# Reading a nanobody interface on acyl carrier protein

Our starting design is a nanobody modelled against a helical face of acyl carrier protein from Bacillota.

Target: MNNVEMKVVSILKEYSDKKDLSGAQILNNDFRGLGVNSLNFIKIVVAIEEEFDIVFDDSQINYELFGNVQDIVSLVEKELNNKEE

Starting nanobody: QVQLVESGGGPVEAGGSLRLSCAASGRTLSILGMAWFRQAPGKEREFLSVLLKYFSEASIADSVKGRFTMSRDPAKITVYLQMNGLKPEDTAVYYCAALTLHGFSGNLGEEEYHDWGQGTQVTVSS

Predicted starting complex, target first:
């Protein structure tokens, strides 16, 4: 796992009710499969923004549209690349 | 810490309208949502509305639904409370409050809000 993936996994372990999952199991799961409701989803997103010092576009964040954890990892990596430019 | 500053209060005639503003500053990245409360003399503080980050629509208390709406300025960390059809019973101090990542335990009770504005007085004459 790269640095972004490890930090996202760590945040998800803190806010998920599925405490026994490995990092790989978390990355390959969807938010609903991890027991993440819409309110906890917002907490996770904000925790990620704080960790990486980024701000997502409101149009890119939708609980119903995010299927899996890798989608938010990809969005973090995209925002980090934009910030560096 | 988040600092909140309300504005837009004042006297208004019954049936009139006011728009309150709340500007946030400080550690605004940690904000999960912003809310409006009010406290009338001799009454408990009453929840009015909350707008969560990344939600497009606010939750509005039944007591003011249809008369009050909440919105935000996407370019600024500012939320608004539009109050229409004002009545004398709407006379209160109106507070802005913030839910933050590090203070929020998963329920929306008043105790979950650790950052509050100083309040702005709204007085509705009959």
């Amino acid at each position: 796992m790269n640095n972004v993936e490890m930090k996202v996994v760590s945040i998800l372990k803190e806010y998920s009710d599925k405490k026994d999952l490995s990092g790989a199991q978390i990355l390959n799961n969807d938010f609903r499969g991890l027991g993440v409701n819409s309110l906890n989803f917002i907490k996770i997103v904000v925790a990620i923004e704080e960790e990486f010092d980024i701000v997502f576009d409101d149009s890119q964040i939708n609980y119903e549209l995010f299927g899996n954890v890798q989608d938010i990892v990809s969005l973090v990596e995209k925002e980090l690349n934009n910030k560096e430019e | 810490q988040v600092q909140l500053v309300e504005s837009g209060g004042g006297p208004v005639e019954a049936g009139g309208s006011l728009r309150l503003s709340c500007a946030a500053s400080g550690r605004t990245l940690s904000i999960l949502g912003m809310a409006w409360f009010r406290q009338a003399p001799g009454k408990e503080r009453e929840f009015l509305s909350v707008l969560l980050k990344y939600f497009s629509e606010a939750s509005i208390a039944d007591s003011v639904k249809g008369r009050f709406t909440m919105s935000r300025d996407p370019a600024k960390i500012t939320v608004y409370l539009q109050m229409n059809g004002l009545k004398p019973e709407d006379t209160a101090v109106y507070y802005c409050a913030a839910l933050t990542l590090h203070g929020f335990s998963g329920n929306l009770g008043e105790e979950e809000y650790h950052d509050w504005g100083q309040g702005t007085q709204v007085t509705v004459s009959s």

Numbering is sequential along each chain, without an antibody scheme. All structures and binding effects here are computed predictions; none is measured.

The nanobody's L32 (CDR1), Y54 and F55 (CDR2), and L101 and F104 (CDR3) cover a largely hydrophobic patch around target L39, I42 and V46. Beside it, binder K53 forms a salt bridge with target E49, and binder H102 hydrogen-bonds to target E50. Each candidate makes replacements in the current lead, initially this design.

## Y54->I/F55->V

Problem: Y54 contacts target I42, V45, D58 and I61 and hydrogen-bonds to E49; F55 rests on target I42. Is predicted binding lower or higher after Y54->I/F55->V?

Solution: Essentially the same, so the lead stays. I54 loses target E49 and D58 but gains F41, V55 only grazes I42, and binder K53 reaches target V46. New hydrophobic contact may offset the losses.

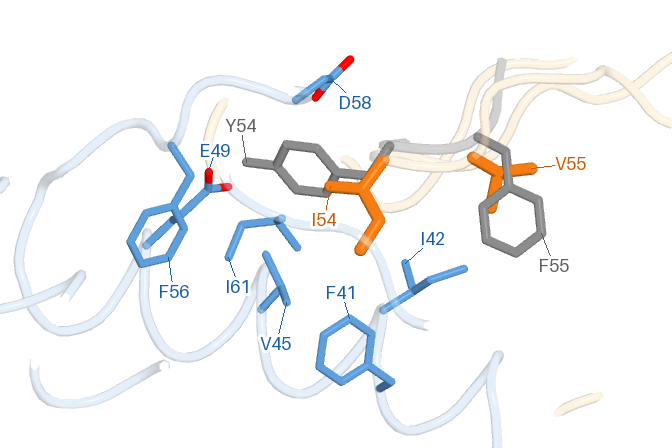
Y54->I/F55->V near target I42, V45 and E49, with old side chains gray, new ones orange and target residues blue. These views use one predicted model apiece and draw its polar contacts as dashes; the text follows the consensus of the predictions, so the two can differ.

## Y54->N

Problem: Y54's ring lies against target I42, V45 and I61. Would Y54->N be expected to raise or lower binding?

Solution: Lower it, most likely, and the complex cannot be modelled reliably. Small, polar asparagine probably covers this patch less well than tyrosine or isoleucine.

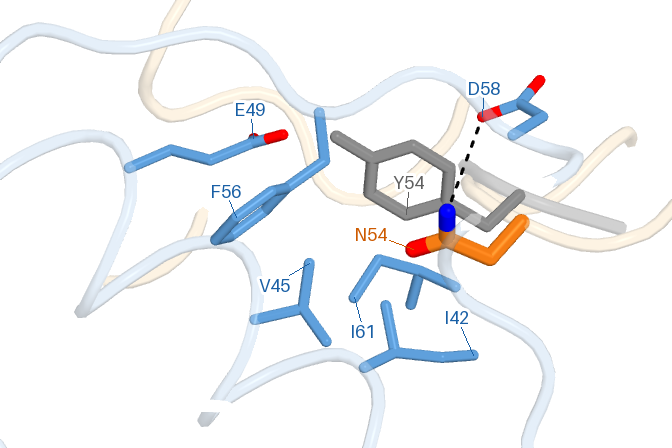
Y54->N near target I42, V45 and I61.

## S30->G

Problem: S30, in CDR1, brushes target V46 and E50. Does S30->G weaken or strengthen the predicted grip?

Solution: It strengthens it, and this candidate becomes the lead. The contacts are unchanged and offer no explanation; perhaps glycine permits a more comfortable loop shape.

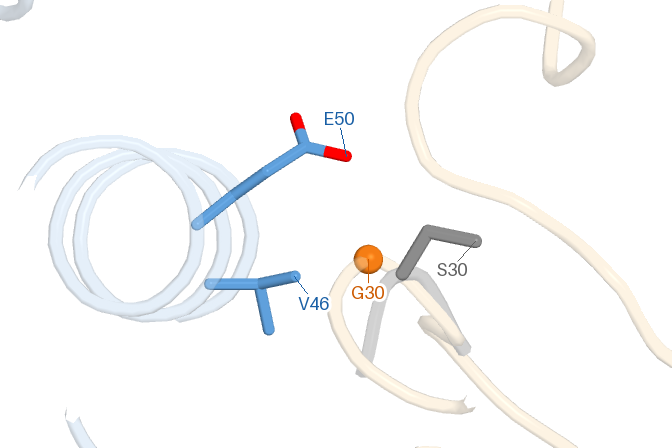
S30->G beside target V46 and E50.

## L29->Y/L32->V/L101->W

Problem: L29 touches target D53, L32 meets I42, K43 and V46, and L101 meets Y15, K43, V46 and A47. If we introduce L29->Y/L32->V/L101->W, does predicted binding go down?

Solution: Yes, sharply, with no dependable binding mode. Reshaping both leucines over target V46 may spoil the fit, though no replacement is isolated.

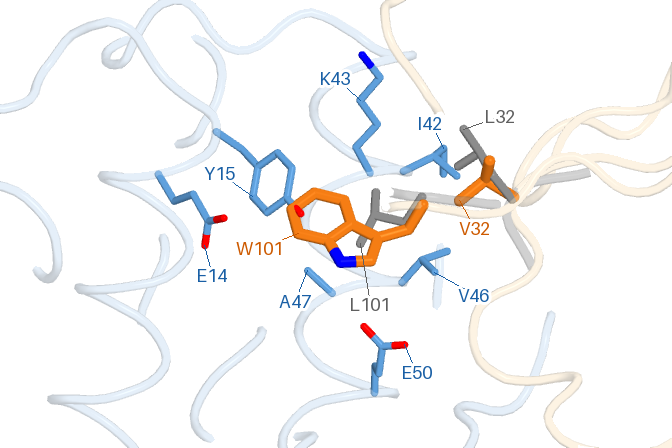
L101->W and L32->V overlaid on the lead's pose, near target K43, V46 and A47.

## L32->Q/H102->N

Problem: L32 sits on target I42, K43 and V46, while H102 hydrogen-bonds to target E50. Is the L32->Q/H102->N variant predicted to bind more strongly or more weakly?

Solution: Much more weakly, and its placement is uncertain. Glutamine brings polarity to a greasy spot, and asparagine may fall short of target E50; either could matter.

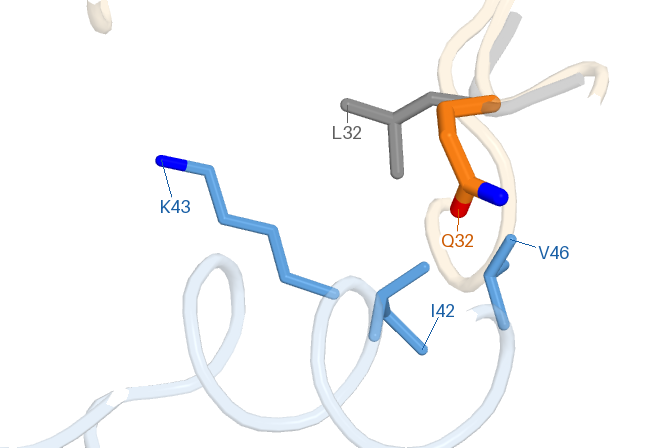
L32->Q overlaid on the lead's pose, near target I42, K43 and V46.

## L32->E

Problem: L32's neighbors include target K43 as well as I42 and V46. Is predicted binding lower or higher after L32->E?

Solution: Far lower, with no trustworthy pose. Burying a charge against hydrophobic side chains probably costs more than pairing with the lysine could repay.

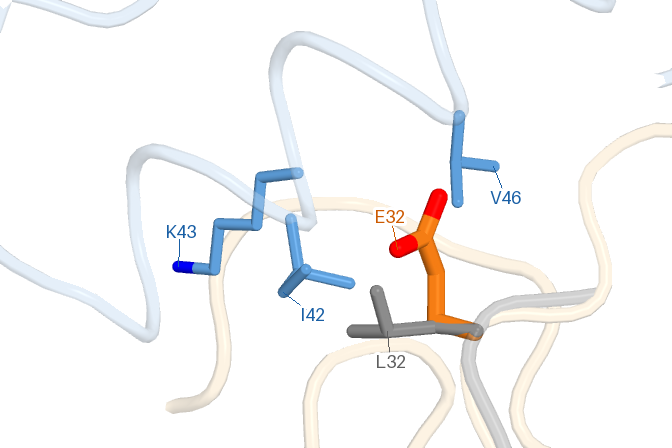
L32->E overlaid on the lead's pose, near target I42, K43 and V46.

## L29->P/Y54->F/H102->A

Problem: L29 touches target D53. In the current lead, Y54 hydrogen-bonds to target E49 and the F56 backbone, and H102 to target E50. Would L29->P/Y54->F/H102->A be expected to raise or lower binding?

Solution: Lower it greatly, most likely, leaving the pose unresolved. Neither new side chain at 54 or 102 can make those bonds, and proline may distort CDR1. Their shares cannot be separated.

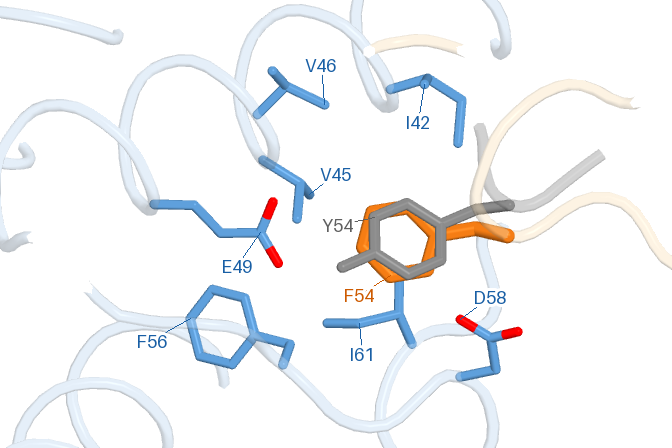
Y54->F near target E49, F56 and I61.

## G30->P

Problem: G30 makes glancing contact with target V46 and E50. Does G30->P weaken or strengthen the predicted grip?

Solution: It weakens it severely, and no convincing complex emerges. Proline's ring may forbid a backbone shape that glycine and serine allow.

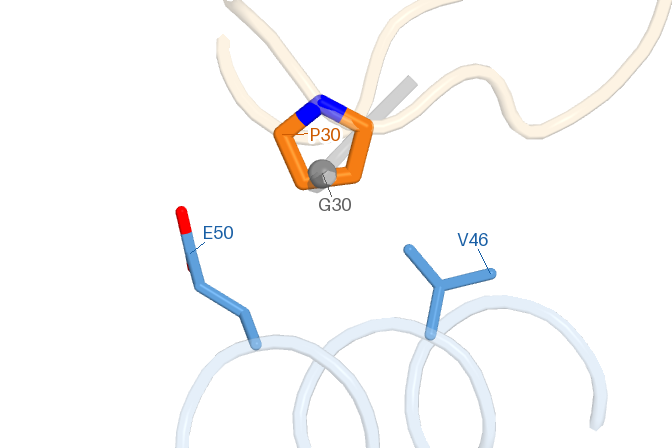
G30->P beside target V46 and E50.

## F104->E

Problem: F104 leans on target L39 and K43. If we introduce F104->E, does predicted binding go down?

Solution: No, it holds about steady, and the lead stays. E104 only skims target K43, and binder L101 loses target Y15. Attraction to the lysine might compensate for the missing ring.

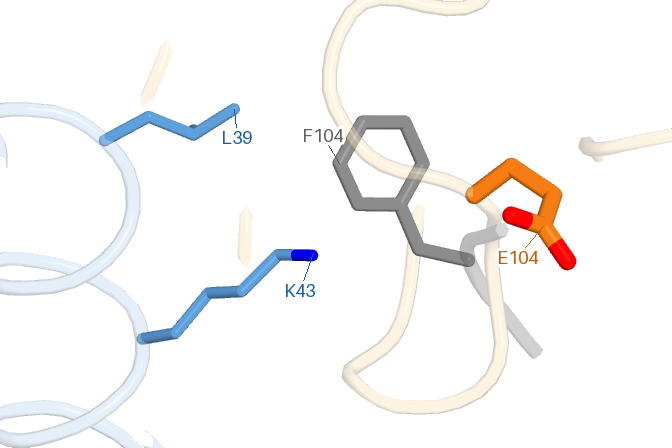
F104->E near target L39 and K43.

## L52->F/F104->W/S105->T

Problem: L52 grazes target L39, F104 contacts L39 and K43, and S105 has no lasting partner. Is predicted binding stronger or weaker with L52->F/F104->W/S105->T?

Solution: Stronger, and all three carry forward. F52 settles against target L39, binder F55 now reaches it too, and W104 retains its predecessor's partners. T105 stays clear. Fuller burial of L39 plausibly explains the joint gain.

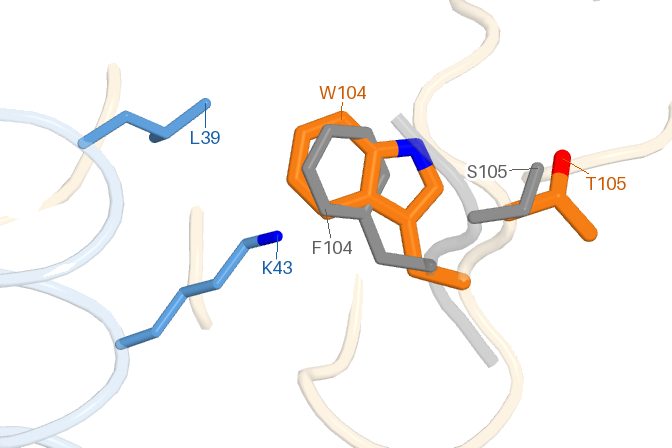
F104->W and S105->T near target L39 and K43.

## G30->S/N107->S

Problem: G30 lightly touches target V46 and E50; N107, in CDR3, has no steady contact. Is predicted binding lower or higher after G30->S/N107->S?

Solution: Lower, even though binder H102 gains packing against target E50. Both serines leave their positions' contacts unchanged. This fits the earlier preference for glycine at 30, although N107->S may contribute.

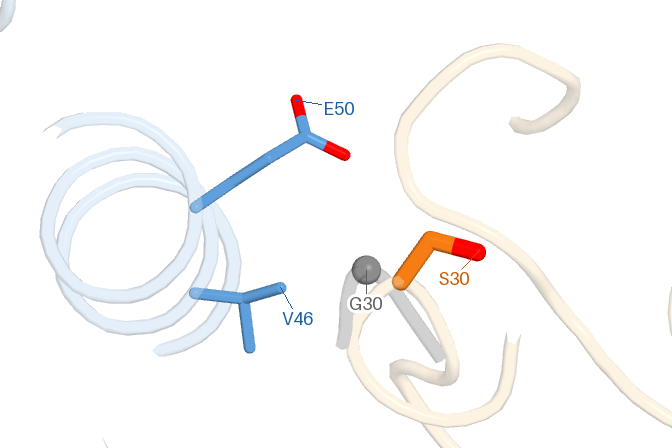
G30->S beside target V46 and E50.

## L32->H/F55->I/L101->Y

Problem: L32 and L101 share target K43 and V46, while F55 spans target S38, L39 and I42. Would L32->H/F55->I/L101->Y be expected to raise or lower binding?

Solution: Lower it steeply, most likely, with no reliable docking. Two rings with polar groups may crowd the center while isoleucine covers less than F55.

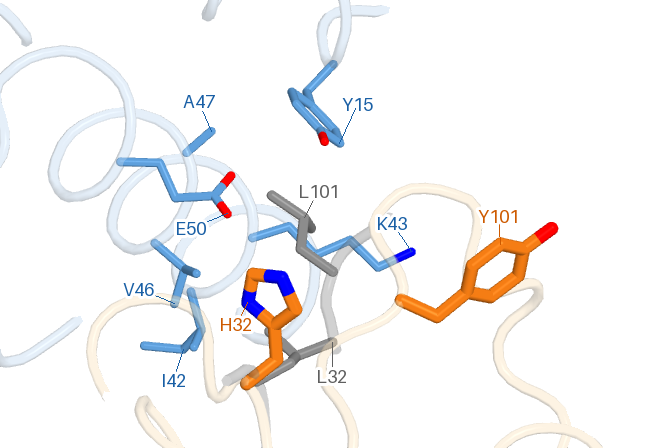
L101->Y and L32->H overlaid on the lead's pose, near target K43, V46 and A47.

## T100->A/Y113->F

Problem: T100 and Y113, both in CDR3, make no persistent target contact. Does T100->A/Y113->F weaken or strengthen the predicted grip?

Solution: It strengthens it, giving a new lead. Neither new residue engages the target, so contacts cannot explain this. Removing two hydroxyls may help CDR3 settle.

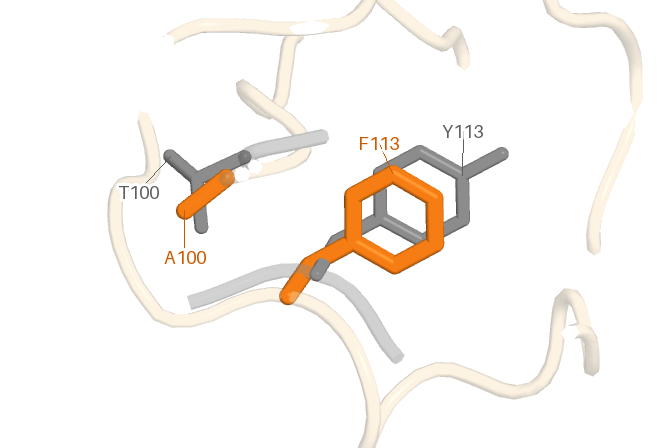
T100->A/Y113->F, with no target residue close enough to draw.

## L29->M/G30->A/Y54->I

Problem: L29 contacts target E49 and D53, G30 brushes V46 and E50, and Y54 hydrogen-bonds to target E49 and the F56 backbone. If we introduce L29->M/G30->A/Y54->I, does predicted binding go down?

Solution: Yes, a long way. M29 trades target D53 for E50, A30 keeps its light contacts, and I54 gains target F41 but loses both hydrogen bonds. Binder F52 gains target I42 and binder R72 pairs with target D58, while binder K53 leaves V46 and F55 leaves S38 and L39. Y54->I was tolerated alongside F55->V, so the CDR1 changes or the altered context may be responsible.

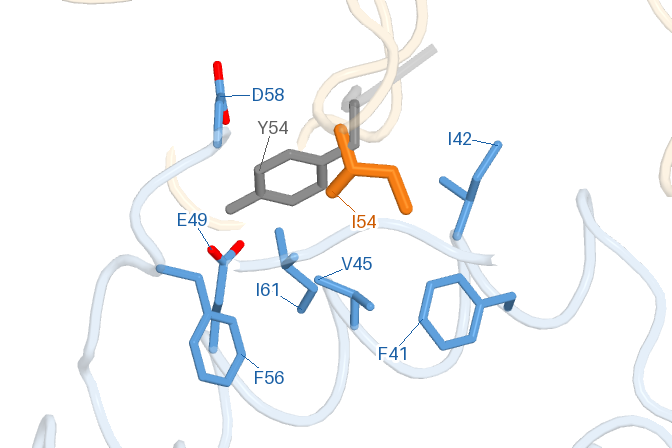
Y54->I near target F41, I42, V45 and E49.

## R27->I/G30->H/Y54->R

Problem: R27 and G30 skim target E50, and Y54 lies across target I42, V45 and I61, near E49 and D58. Is predicted binding stronger or weaker with R27->I/G30->H/Y54->R?

Solution: Much weaker, without a credible pose. Despite the nearby acids, arginine may suit the hydrophobic patch poorly, and histidine may disturb CDR1.

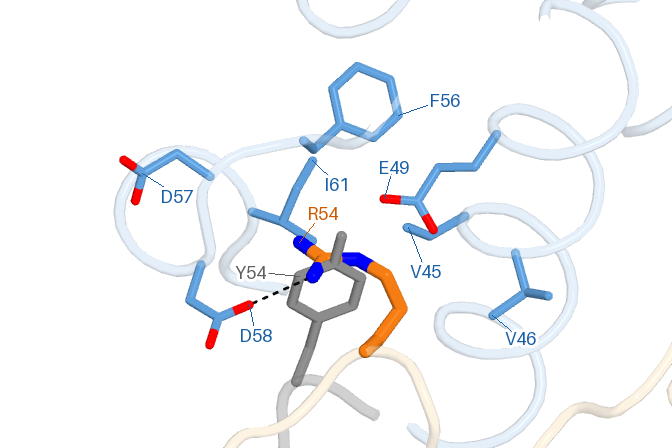
Y54->R near target V45, E49 and D58.

## L32->I/L101->W

Problem: L32 contacts target I42, K43 and V46; L101 contacts K43, V46 and A47. Is predicted binding lower or higher after L32->I/L101->W?

Solution: Far lower. I32 keeps the same partners, while W101 loses target K43 and hydrogen-bonds to E50. Binder H102 loses its own bond to E50, and binder K53 leaves target V46. The bulky indole may displace its neighbors, though I32 could contribute.

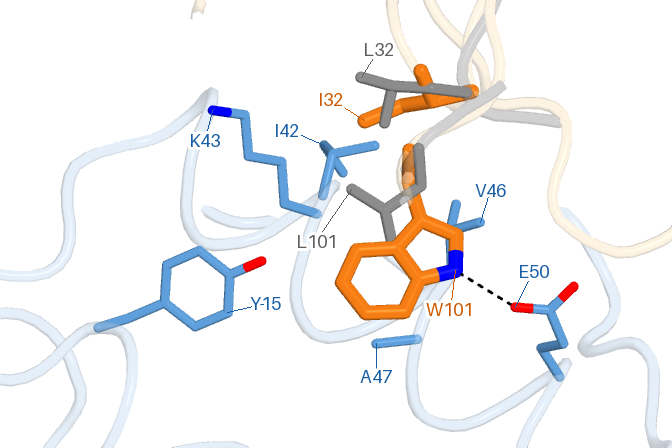
L101->W/L32->I near target K43, V46 and E50.

## L101->F

Problem: L101 nestles against target K43, V46 and A47. Would L101->F be expected to raise or lower binding?

Solution: Lower it substantially, most likely. F101 keeps those partners and adds target Y15, so the contacts alone do not explain the drop. Leucine's shape probably fits this site better than a flat ring.

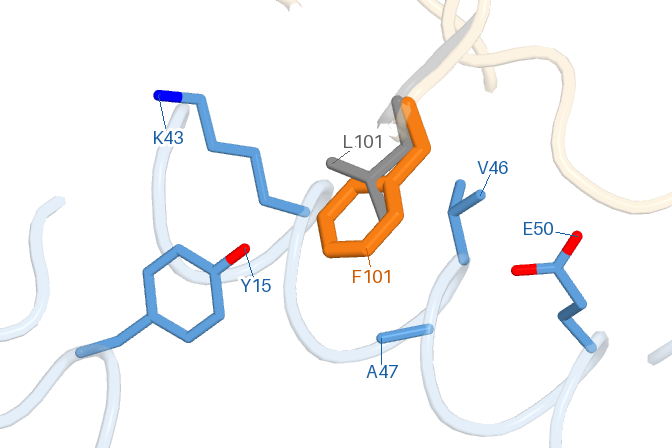
L101->F near target Y15, K43, V46 and A47.

## What this target wants

The best design carries S30->G/L52->F/T100->A/F104->W/S105->T/Y113->F. It has a confidently modelled interface and is predicted to bind far better than the start.

Final nanobody: QVQLVESGGGPVEAGGSLRLSCAASGRTLGILGMAWFRQAPGKEREFLSVLFKYFSEASIADSVKGRFTMSRDPAKITVYLQMNGLKPEDTAVYYCAALALHGWTGNLGEEEFHDWGQGTQVTVSS

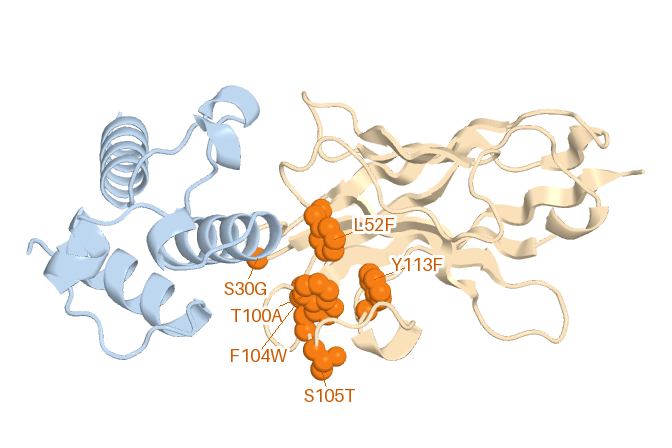
The final complex, with the target pale blue, the binder pale orange and side chains that differ from the start as orange spheres.

The predictions favor leucines at binder positions 32 and 101, over target V46 and K43. Avoid polar or charged side chains at 32 and aromatic rings at 101, even when they add contacts.

Binder position 54 appears to need substantial hydrophobic surface for target I42, V45 and I61. Tyrosine supplies it along with hydrogen bonds, whereas asparagine fares poorly. The leads all retain binder K53 and H102, facing target E49 and E50, though neither is tested alone.

Around target L39, the models favor aromatics at binder positions 52, 55 and 104 as a group, with 104 the most clearly tolerant. Away from the main contacts, they favor glycine at 30, where proline should be avoided, and the pairing of A100 with F113.